Q: A leucine flanked by acidic residues on a helix marks this site on small ribosomal subunit protein uS15, and the binder facing it is a nanobody.

The target is: MTVSKERKAELTAEFGATPQDTGNPRVQVAILTERIRELTEHMKSHQKDFHTRRGLLMLVGRRRRLLSYIKKNDILEYRELIAKLGIRDNIQ

The starting nanobody is: QLQLVESGGGLVQAGGSLRLSCTASGSTAIMGWFRQGPGKEREFVAVIDVKDGKTYYVDSVKGRFTISRDNAKNTLYLQMNSLKSEDTAVYYCAATSPGRPGRNYWGKGTRVTVSS

Backbone model:
């Protein structure tokens, strides 16, 4: 499942410093979170779709690495971002 | 460059209330409060996104503390009600600047002591 161009633009405007701020780690975490939720919902009714499960696990790992980067550089932004997106605080 | 000055700390009895203030010297994007109790690590308390005004809290203070901001005065507040002894800490104001992502600015802190 993929996030549409229109939805990516919305997330970039909401989470980035400018509407063109597509490389911002904050924006990337927001996009990944939406993809992860869509795939997680898909897996509830498609438990034997092992290709999608592997893709989901890879996205979770990527999001975790980006969150770790953000937390290291900006604890305040990290706390705001995870709260805004509803992500559990499990980065050490 | 960005400077944050806290005030409003003090001694208060359990069940009491206290309001902390933090004035910023320039533009902010995200502002929040952290606290450090005796012998403890600094912990997150509350945060506000200046852009959309949304607020978020650590679970232990939900319903008791309110973070808010006066845009005209560039001042952040923390209204603390129903205070408990475990709220005893040095409270730090923190902020980010719109032009400096990845850099946090911190105040010197204001001490809150809740007596039982």
């Amino acid at each position: 499942m993929t996030v549409s161009k229109e939805r990516k633009a919305e997330l970039t405007a909401e989470f980035g410093a400018t509407p063109q701020d597509t490389g911002n780690p904050r924006v990337q975490v927001a996009i990944l979170t939406e993809r992860i939720r869509e795939l997680t919902e898909h897996m509830k009714s498609h438990q034997k779709d092992f290709h999608t499960r592997r893709g989901l696990l890879m996205l979770v790992g990527r999001r975790r690495r980006l969150l770790s980067y953000i937390k290291k550089n900006d604890i305040l932004e990290y706390r705001e971002l995870i709260a805004k997106l509803g992500i559990r605080d499990n980065i050490q | 460059q960005l400077q944050l000055v806290e005030s409003g700390g003090g001694l208060v009895q359990a069940g009491g209330s206290l309001r902390l203030s933090c004035t910023a010297s320039g533009s902010t994007a995200i502002m929040g409060w952290f606290r450090q109790g005796p012998g403890k690590e600094r912990e997150f308390v509350a945060v506000i996104d200046v852009k959309d005004g949304k607020t978020y809290y650590v679970d232990s203070v939900k319903g008791r503390f309110t973070i808010s901001r006066d845009n005209a005065k560039n001042t952040l507040y923390l209204q603390m009600n129903s205070l408990k002894s475990e709220d005893t800490a040095v409270y730090y104001c923190a902020a980010t600047s719109p032009g400096r992502p990845g850099r946090n600015y911190w105040g010197k802190g204001t001490r809150v002591t809740v007596s039982s």

How do the two meet?

A: That leucine, the target's L76, lies against the binder's I30, F34 and V47. To one side, binder N104 meets target D74; to the other, binder D49, D52 and Y56 face the stretch from target E80 to K84. All structures and binding outcomes here are computed, not measured. Numbering runs sequentially along each chain, without an antibody scheme.

Q: Is G to L at position 102 of the binder likely to harm binding?

A: Yes, likely very harmful. G102 only grazes the target's N73 and D74, and with leucine there is no reliable model of the complex. The loop may need glycine's small size or backbone flexibility.

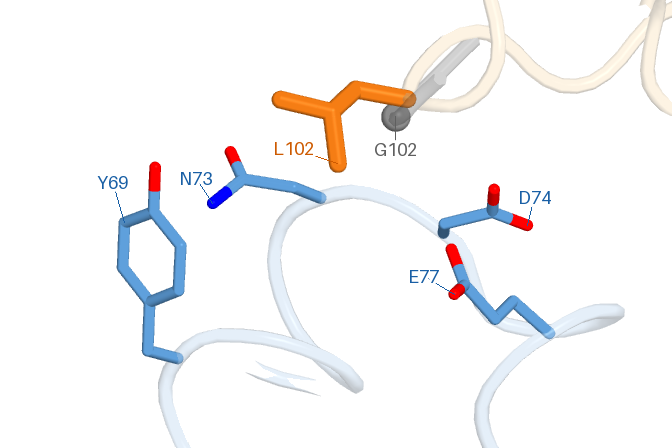
G to L at position 102, overlaid on the parent's pose, with the old residue gray, the new one orange and target Y69, N73, D74 and E77 blue. Here and below, any dashes link polar atoms that lie close in one sampled model; the discussion ignores those that don't recur across predictions.

Q: Would a design with G to D at position 32 bind better or worse than the parent sequence?

A: Much worse, by prediction. G32 lightly touches target L76, and the mutant has no convincing placement. Aspartate plausibly crowds that leucine and puts a charge in nonpolar surroundings.

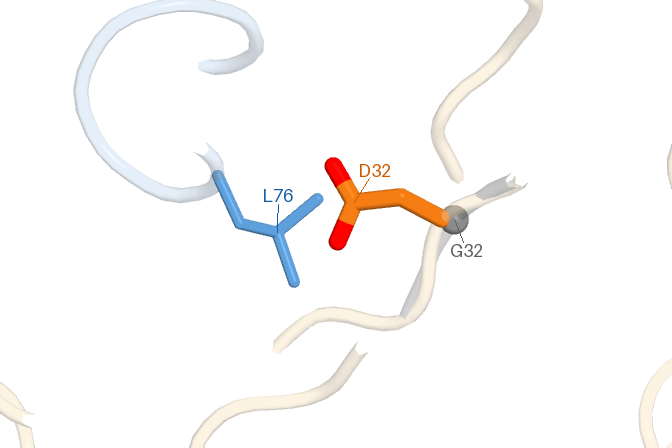
G to D at position 32, overlaid on the parent's pose beside target L76.

Q: Say the binder carries N to Y at position 104. Gain, loss or no real change?

A: A large predicted loss. N104 rests against target D74 and hydrogen bonds both to it and to the backbone of target I75 and L76. With tyrosine the binding geometry is uncertain; its long ring may not fit so close to the target's main chain.

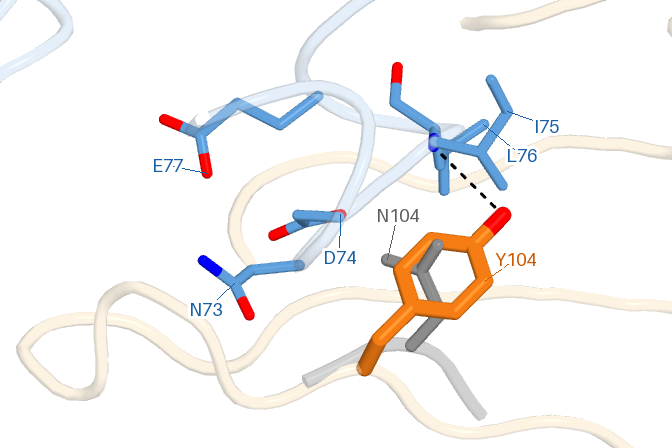
N to Y at position 104, with target N73 through E77.

Q: How would G to D at position 102, together with N to D at position 104, change the interaction?

A: It is predicted to weaken it. No trustworthy complex emerges to show what becomes of N104's hydrogen bonds. Both positions sit by target D74, so charge repulsion is a reasonable guess, though neither mutation can be blamed separately.

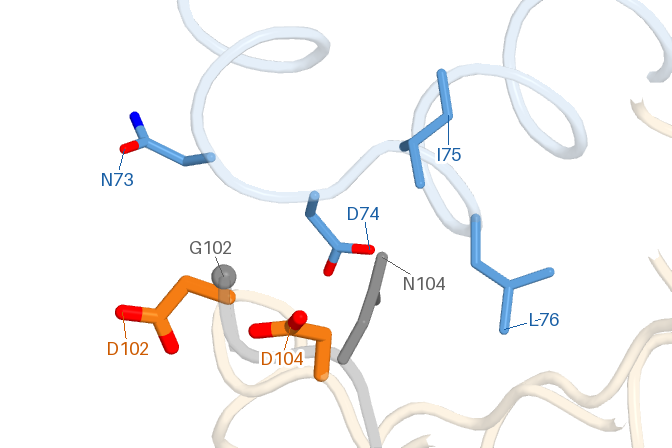
G to D at position 102 and N to D at position 104, overlaid on the parent's pose by target N73 through L76.

Q: Is binding lower or higher after D to N at position 49?

A: Predicted binding is much higher, and this design becomes the parent sequence. D49 forms salt bridges with target R26 and K84, but also presses against the negative target E80. N49 gives up both bridges, stays against E80 and hydrogen bonds to it. Replacing a repelling charge with a hydrogen bond donor apparently outweighs the lost bridges.

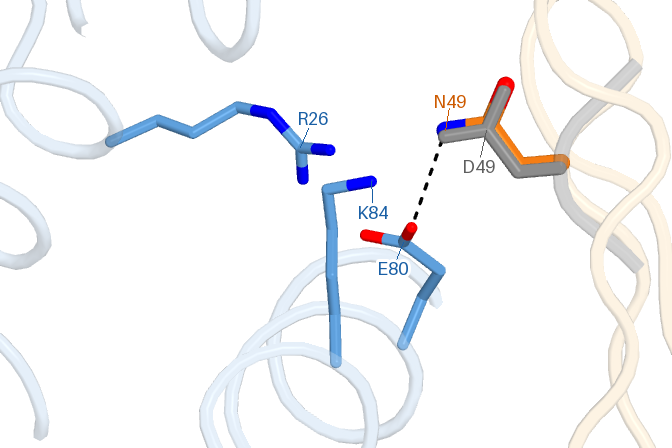
D to N at position 49, with target R26, E80 and K84.

Q: Would I to T at position 30, plus Y to W at position 56, make the binder better?

A: Probably not; it looks far worse, with no dependable bound arrangement. In the parent, I30 lies across target L76, E77 and E80, and Y56 covers target A83 and K84. Threonine offers less nonpolar surface and tryptophan needs more room, so either could be responsible.

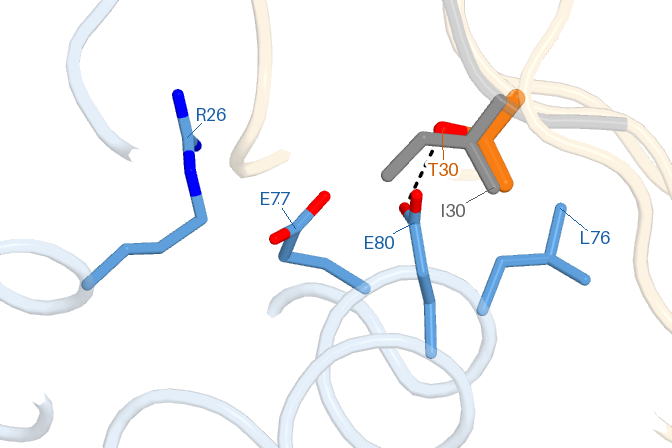
I to T at position 30, with target R26, L76, E77 and E80.

Q: Is N to D at both positions 49 and 104 likely to be harmful?

A: Yes, likely very harmful, and the binder shifts on the target. D49 regains its salt bridges but again faces target E80 with a like charge. D104 keeps the backbone hydrogen bonds, yet loses the one to target D74 and sets acid beside acid. Repulsion at either site may contribute.

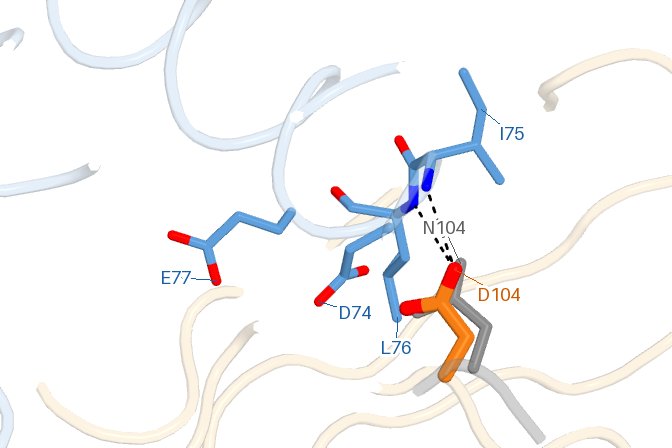
N to D at position 104, with target D74 through E77.

Q: Would I to L at position 30, with P to Q at position 101, bind better or worse than the parent sequence?

A: Better, in the prediction, and both mutations carry forward. L30 touches the same target residues as I30, while Q101 brushes target N24 where proline has no lasting contact. Binder Y56 now leans on target E80, and N49 keeps only its hydrogen bond there. These small changes do not reveal which mutation helps.

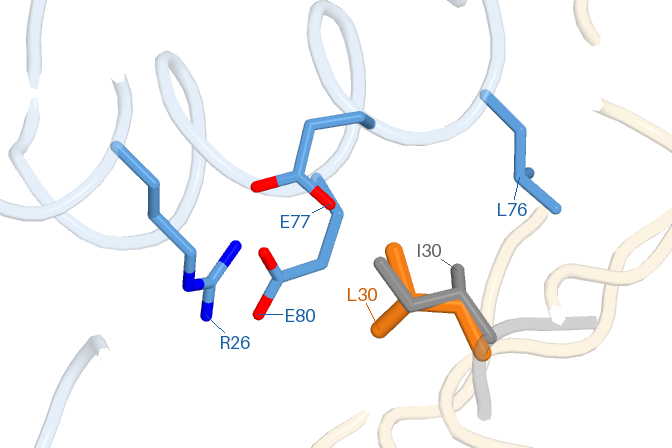
I to L at position 30, with target R26, L76, E77 and E80.

Q: Suppose N to H at position 104 goes in. Gain, loss or no real change?

A: A predicted gain, making this the new parent sequence. H104 still rests on target D74 and hydrogen bonds to it, although the bonds to the target backbone disappear. Binder T96 now also settles against D74 and adds a hydrogen bond. Engaging that acid more fully may explain the advantage.

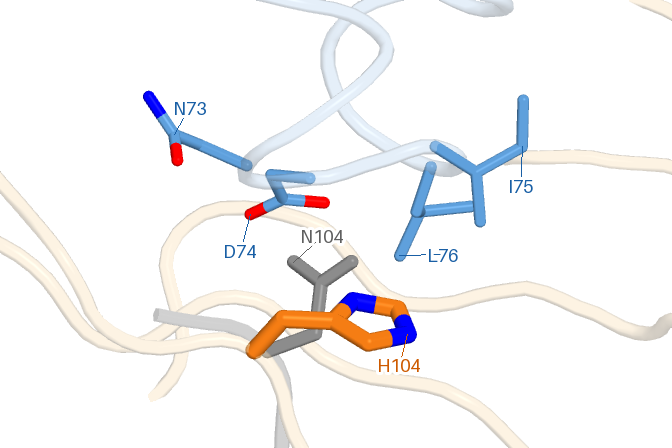
N to H at position 104, with target N73 through L76.

Q: How would N to Y at position 49 change the interaction?

A: It is expected to weaken it greatly. N49 hydrogen bonds to target E80, whereas the tyrosine design cannot be placed with confidence. Tyrosine can donate a hydrogen bond too, but its ring is probably too large for this space.

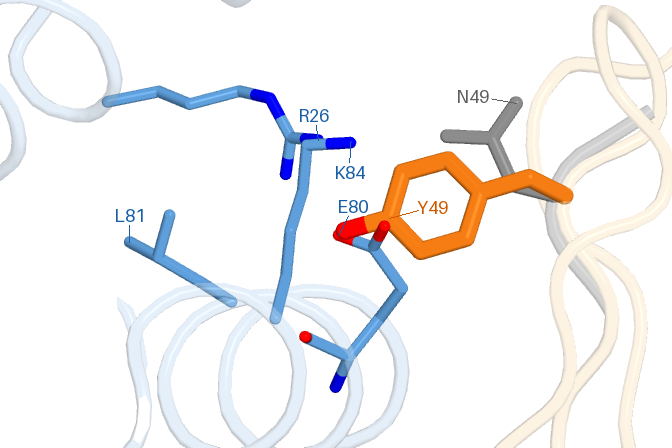
N to Y at position 49, overlaid on the parent's pose near target R26, E80, L81 and K84.

Q: Is binding lower or higher after L to K at position 30?

A: Much lower, as modelled. K30 keeps leucine's neighbours and even adds salt bridges to target E77 and E80. However, binder D52 loses its bridge to target K84 and ends up near E80, and binder T96 loses its hydrogen bond to target D74. Burying a charge beside target L76 may cost more than the new bridges repay.

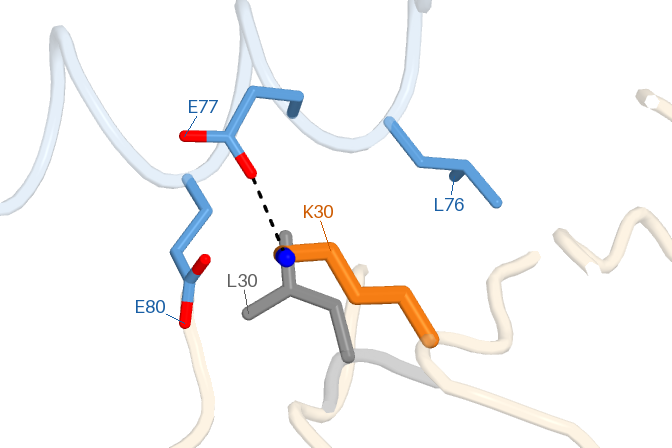
L to K at position 30, with target L76, E77 and E80.

Q: Would Y to F at position 56 make the binder better?

A: Probably not; predicted binding looks unchanged, and the parent keeps tyrosine. F56 still covers target A83 and K84 but loses the contact with E80. This suggests the ring does the useful work and the hydroxyl adds little.

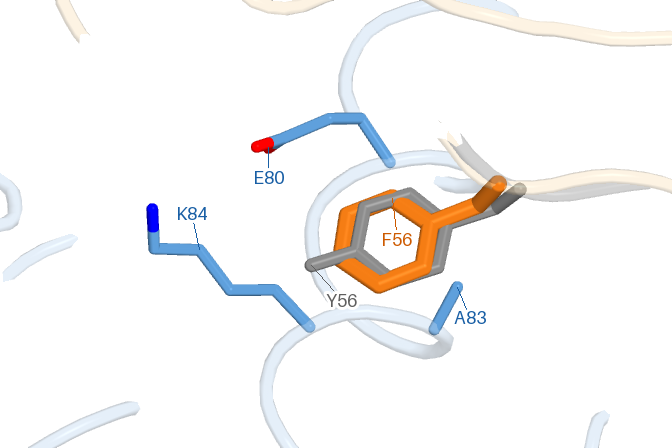
Y to F at position 56, with target E80, A83 and K84.

Q: Is N to G at position 49, combined with A to V at position 94, likely to harm binding?

A: Yes, likely by a wide margin. V94 meets target L76 more fully than alanine does, but G49 loses the hydrogen bond to target E80. Binder H104 also swaps its bond to target D74 for one to the backbone of target N73. The missing amide, crowding by valine, or both could be the cause.

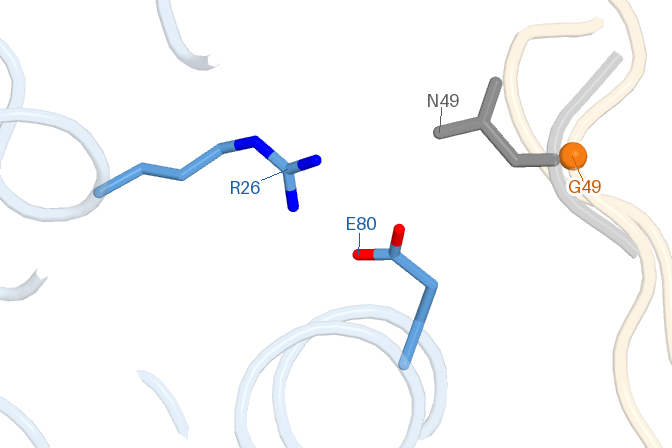
N to G at position 49, with target R26 and E80.

Q: Would the design with T to V at position 28 bind better or worse?

A: Neither; it is predicted to be about the same, so the parent sequence stands. Neither side chain makes a consistent contact with the target, which probably explains the indifference.

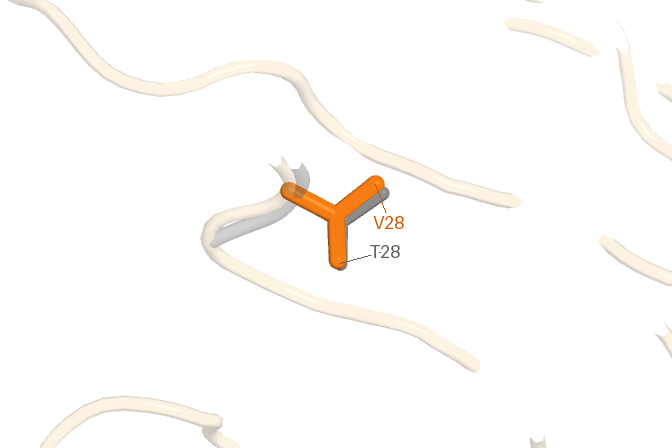
T to V at position 28, with no target residue near enough to show.

Q: Say we combine L to I at position 30 with H to N at position 104. Gain, loss or no real change?

A: A predicted loss. I30 keeps the same neighbours, N104 recovers its bonds to the target backbone, and binder Q101 gains hydrogen bonds to target N24 and E77. Yet binder T96 leaves target D74, and binder Y56 leaves target E80. Extra hydrogen bonds need not mean a better design, and the result agrees with the earlier preference for H104.

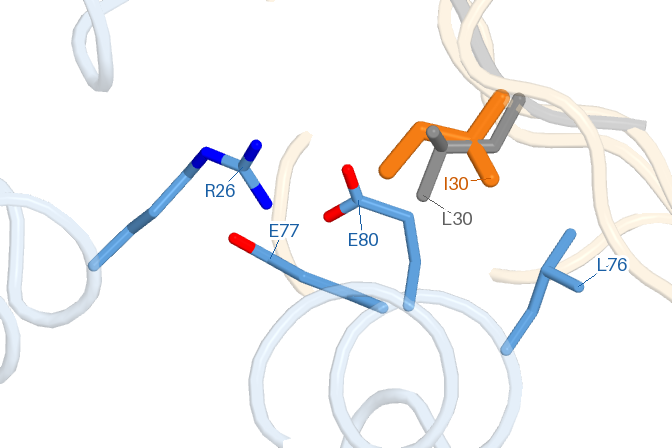
L to I at position 30, with target R26, L76, E77 and E80.

Q: How would N to D at position 49, along with H to N at position 104, change the interaction?

A: The prediction is a sharp weakening. D49 replaces the hydrogen bond to target E80 with a like charge. N104 regains its backbone bonds, but binder T96 no longer lies snugly against target D74, and binder R100 moves from target D21 toward the positive target R26. Both mutations undo favourable changes, so both plausibly contribute.

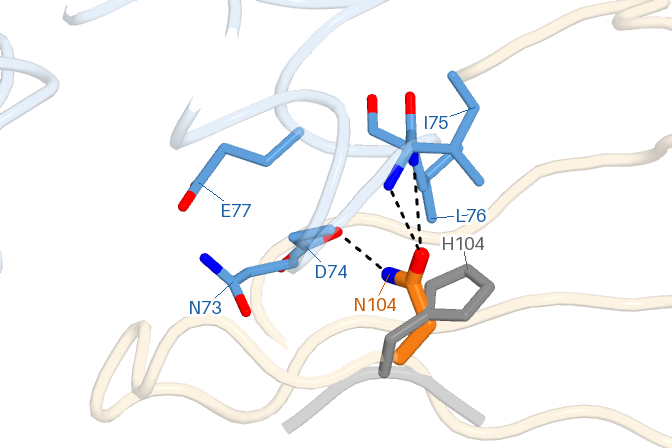
H to N at position 104, with target N73 through E77.

Q: Is binding lower or higher after Y to E at position 56?

A: Far lower, by prediction, with no well-defined complex. Y56 spreads over target E80, A83 and K84. Glutamate might seem a partner for K84, but it removes the ring and brings another acid near E80, either of which could hurt.

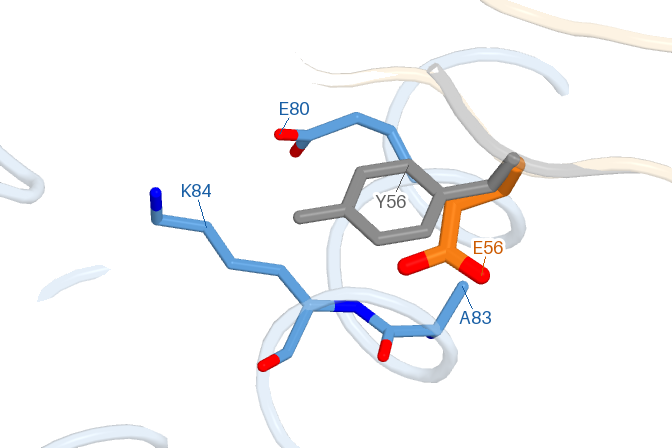
Y to E at position 56, overlaid on the parent's pose by target E80, A83 and K84.

Q: Which design comes out best overall?

A: The one combining I to L at position 30, D to N at position 49, P to Q at position 101 and N to H at position 104. It is predicted to bind far better than the start, with a confidently modelled interface.

Its sequence is: QLQLVESGGGLVQAGGSLRLSCTASGSTALMGWFRQGPGKEREFVAVINVKDGKTYYVDSVKGRFTISRDNAKNTLYLQMNSLKSEDTAVYYCAATSPGRQGRHYWGKGTRVTVSS

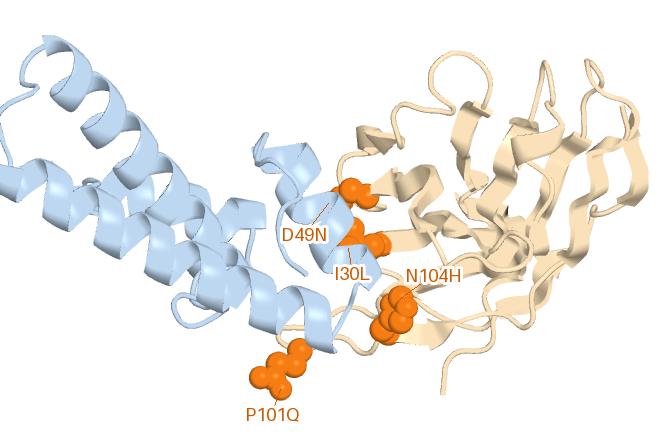
The whole final complex, with the target pale blue, the binder pale orange and side chains that differ from the start as orange spheres.

Q: What does this target want from a binder?

A: The predictions favor a nonpolar centre over target I75 and L76, supplied by binder L30, F34, V47 and W106, with F44 against target R79. Of these, only position 30 is varied, and leucine or isoleucine suits it.

Around that centre, they favor compact hydrogen bond donors for the target's acids: binder N49 for E80, and binder H104 and T96 for D74. Binder position 56 takes tyrosine or phenylalanine over target A83 and K84. The best design also pairs binder D52 with target K84 and binder R100 with target D21, though no mutation tests those bridges directly.

They argue against acids at binder positions 32, 49 and 56, and probably near target D74; against lysine at 30; and against tyrosine at 49 or 104. Glycine is best kept at 32 and 102. In these models, a salt bridge seems a poor bargain when it puts a charge beside a like charge or in the nonpolar centre.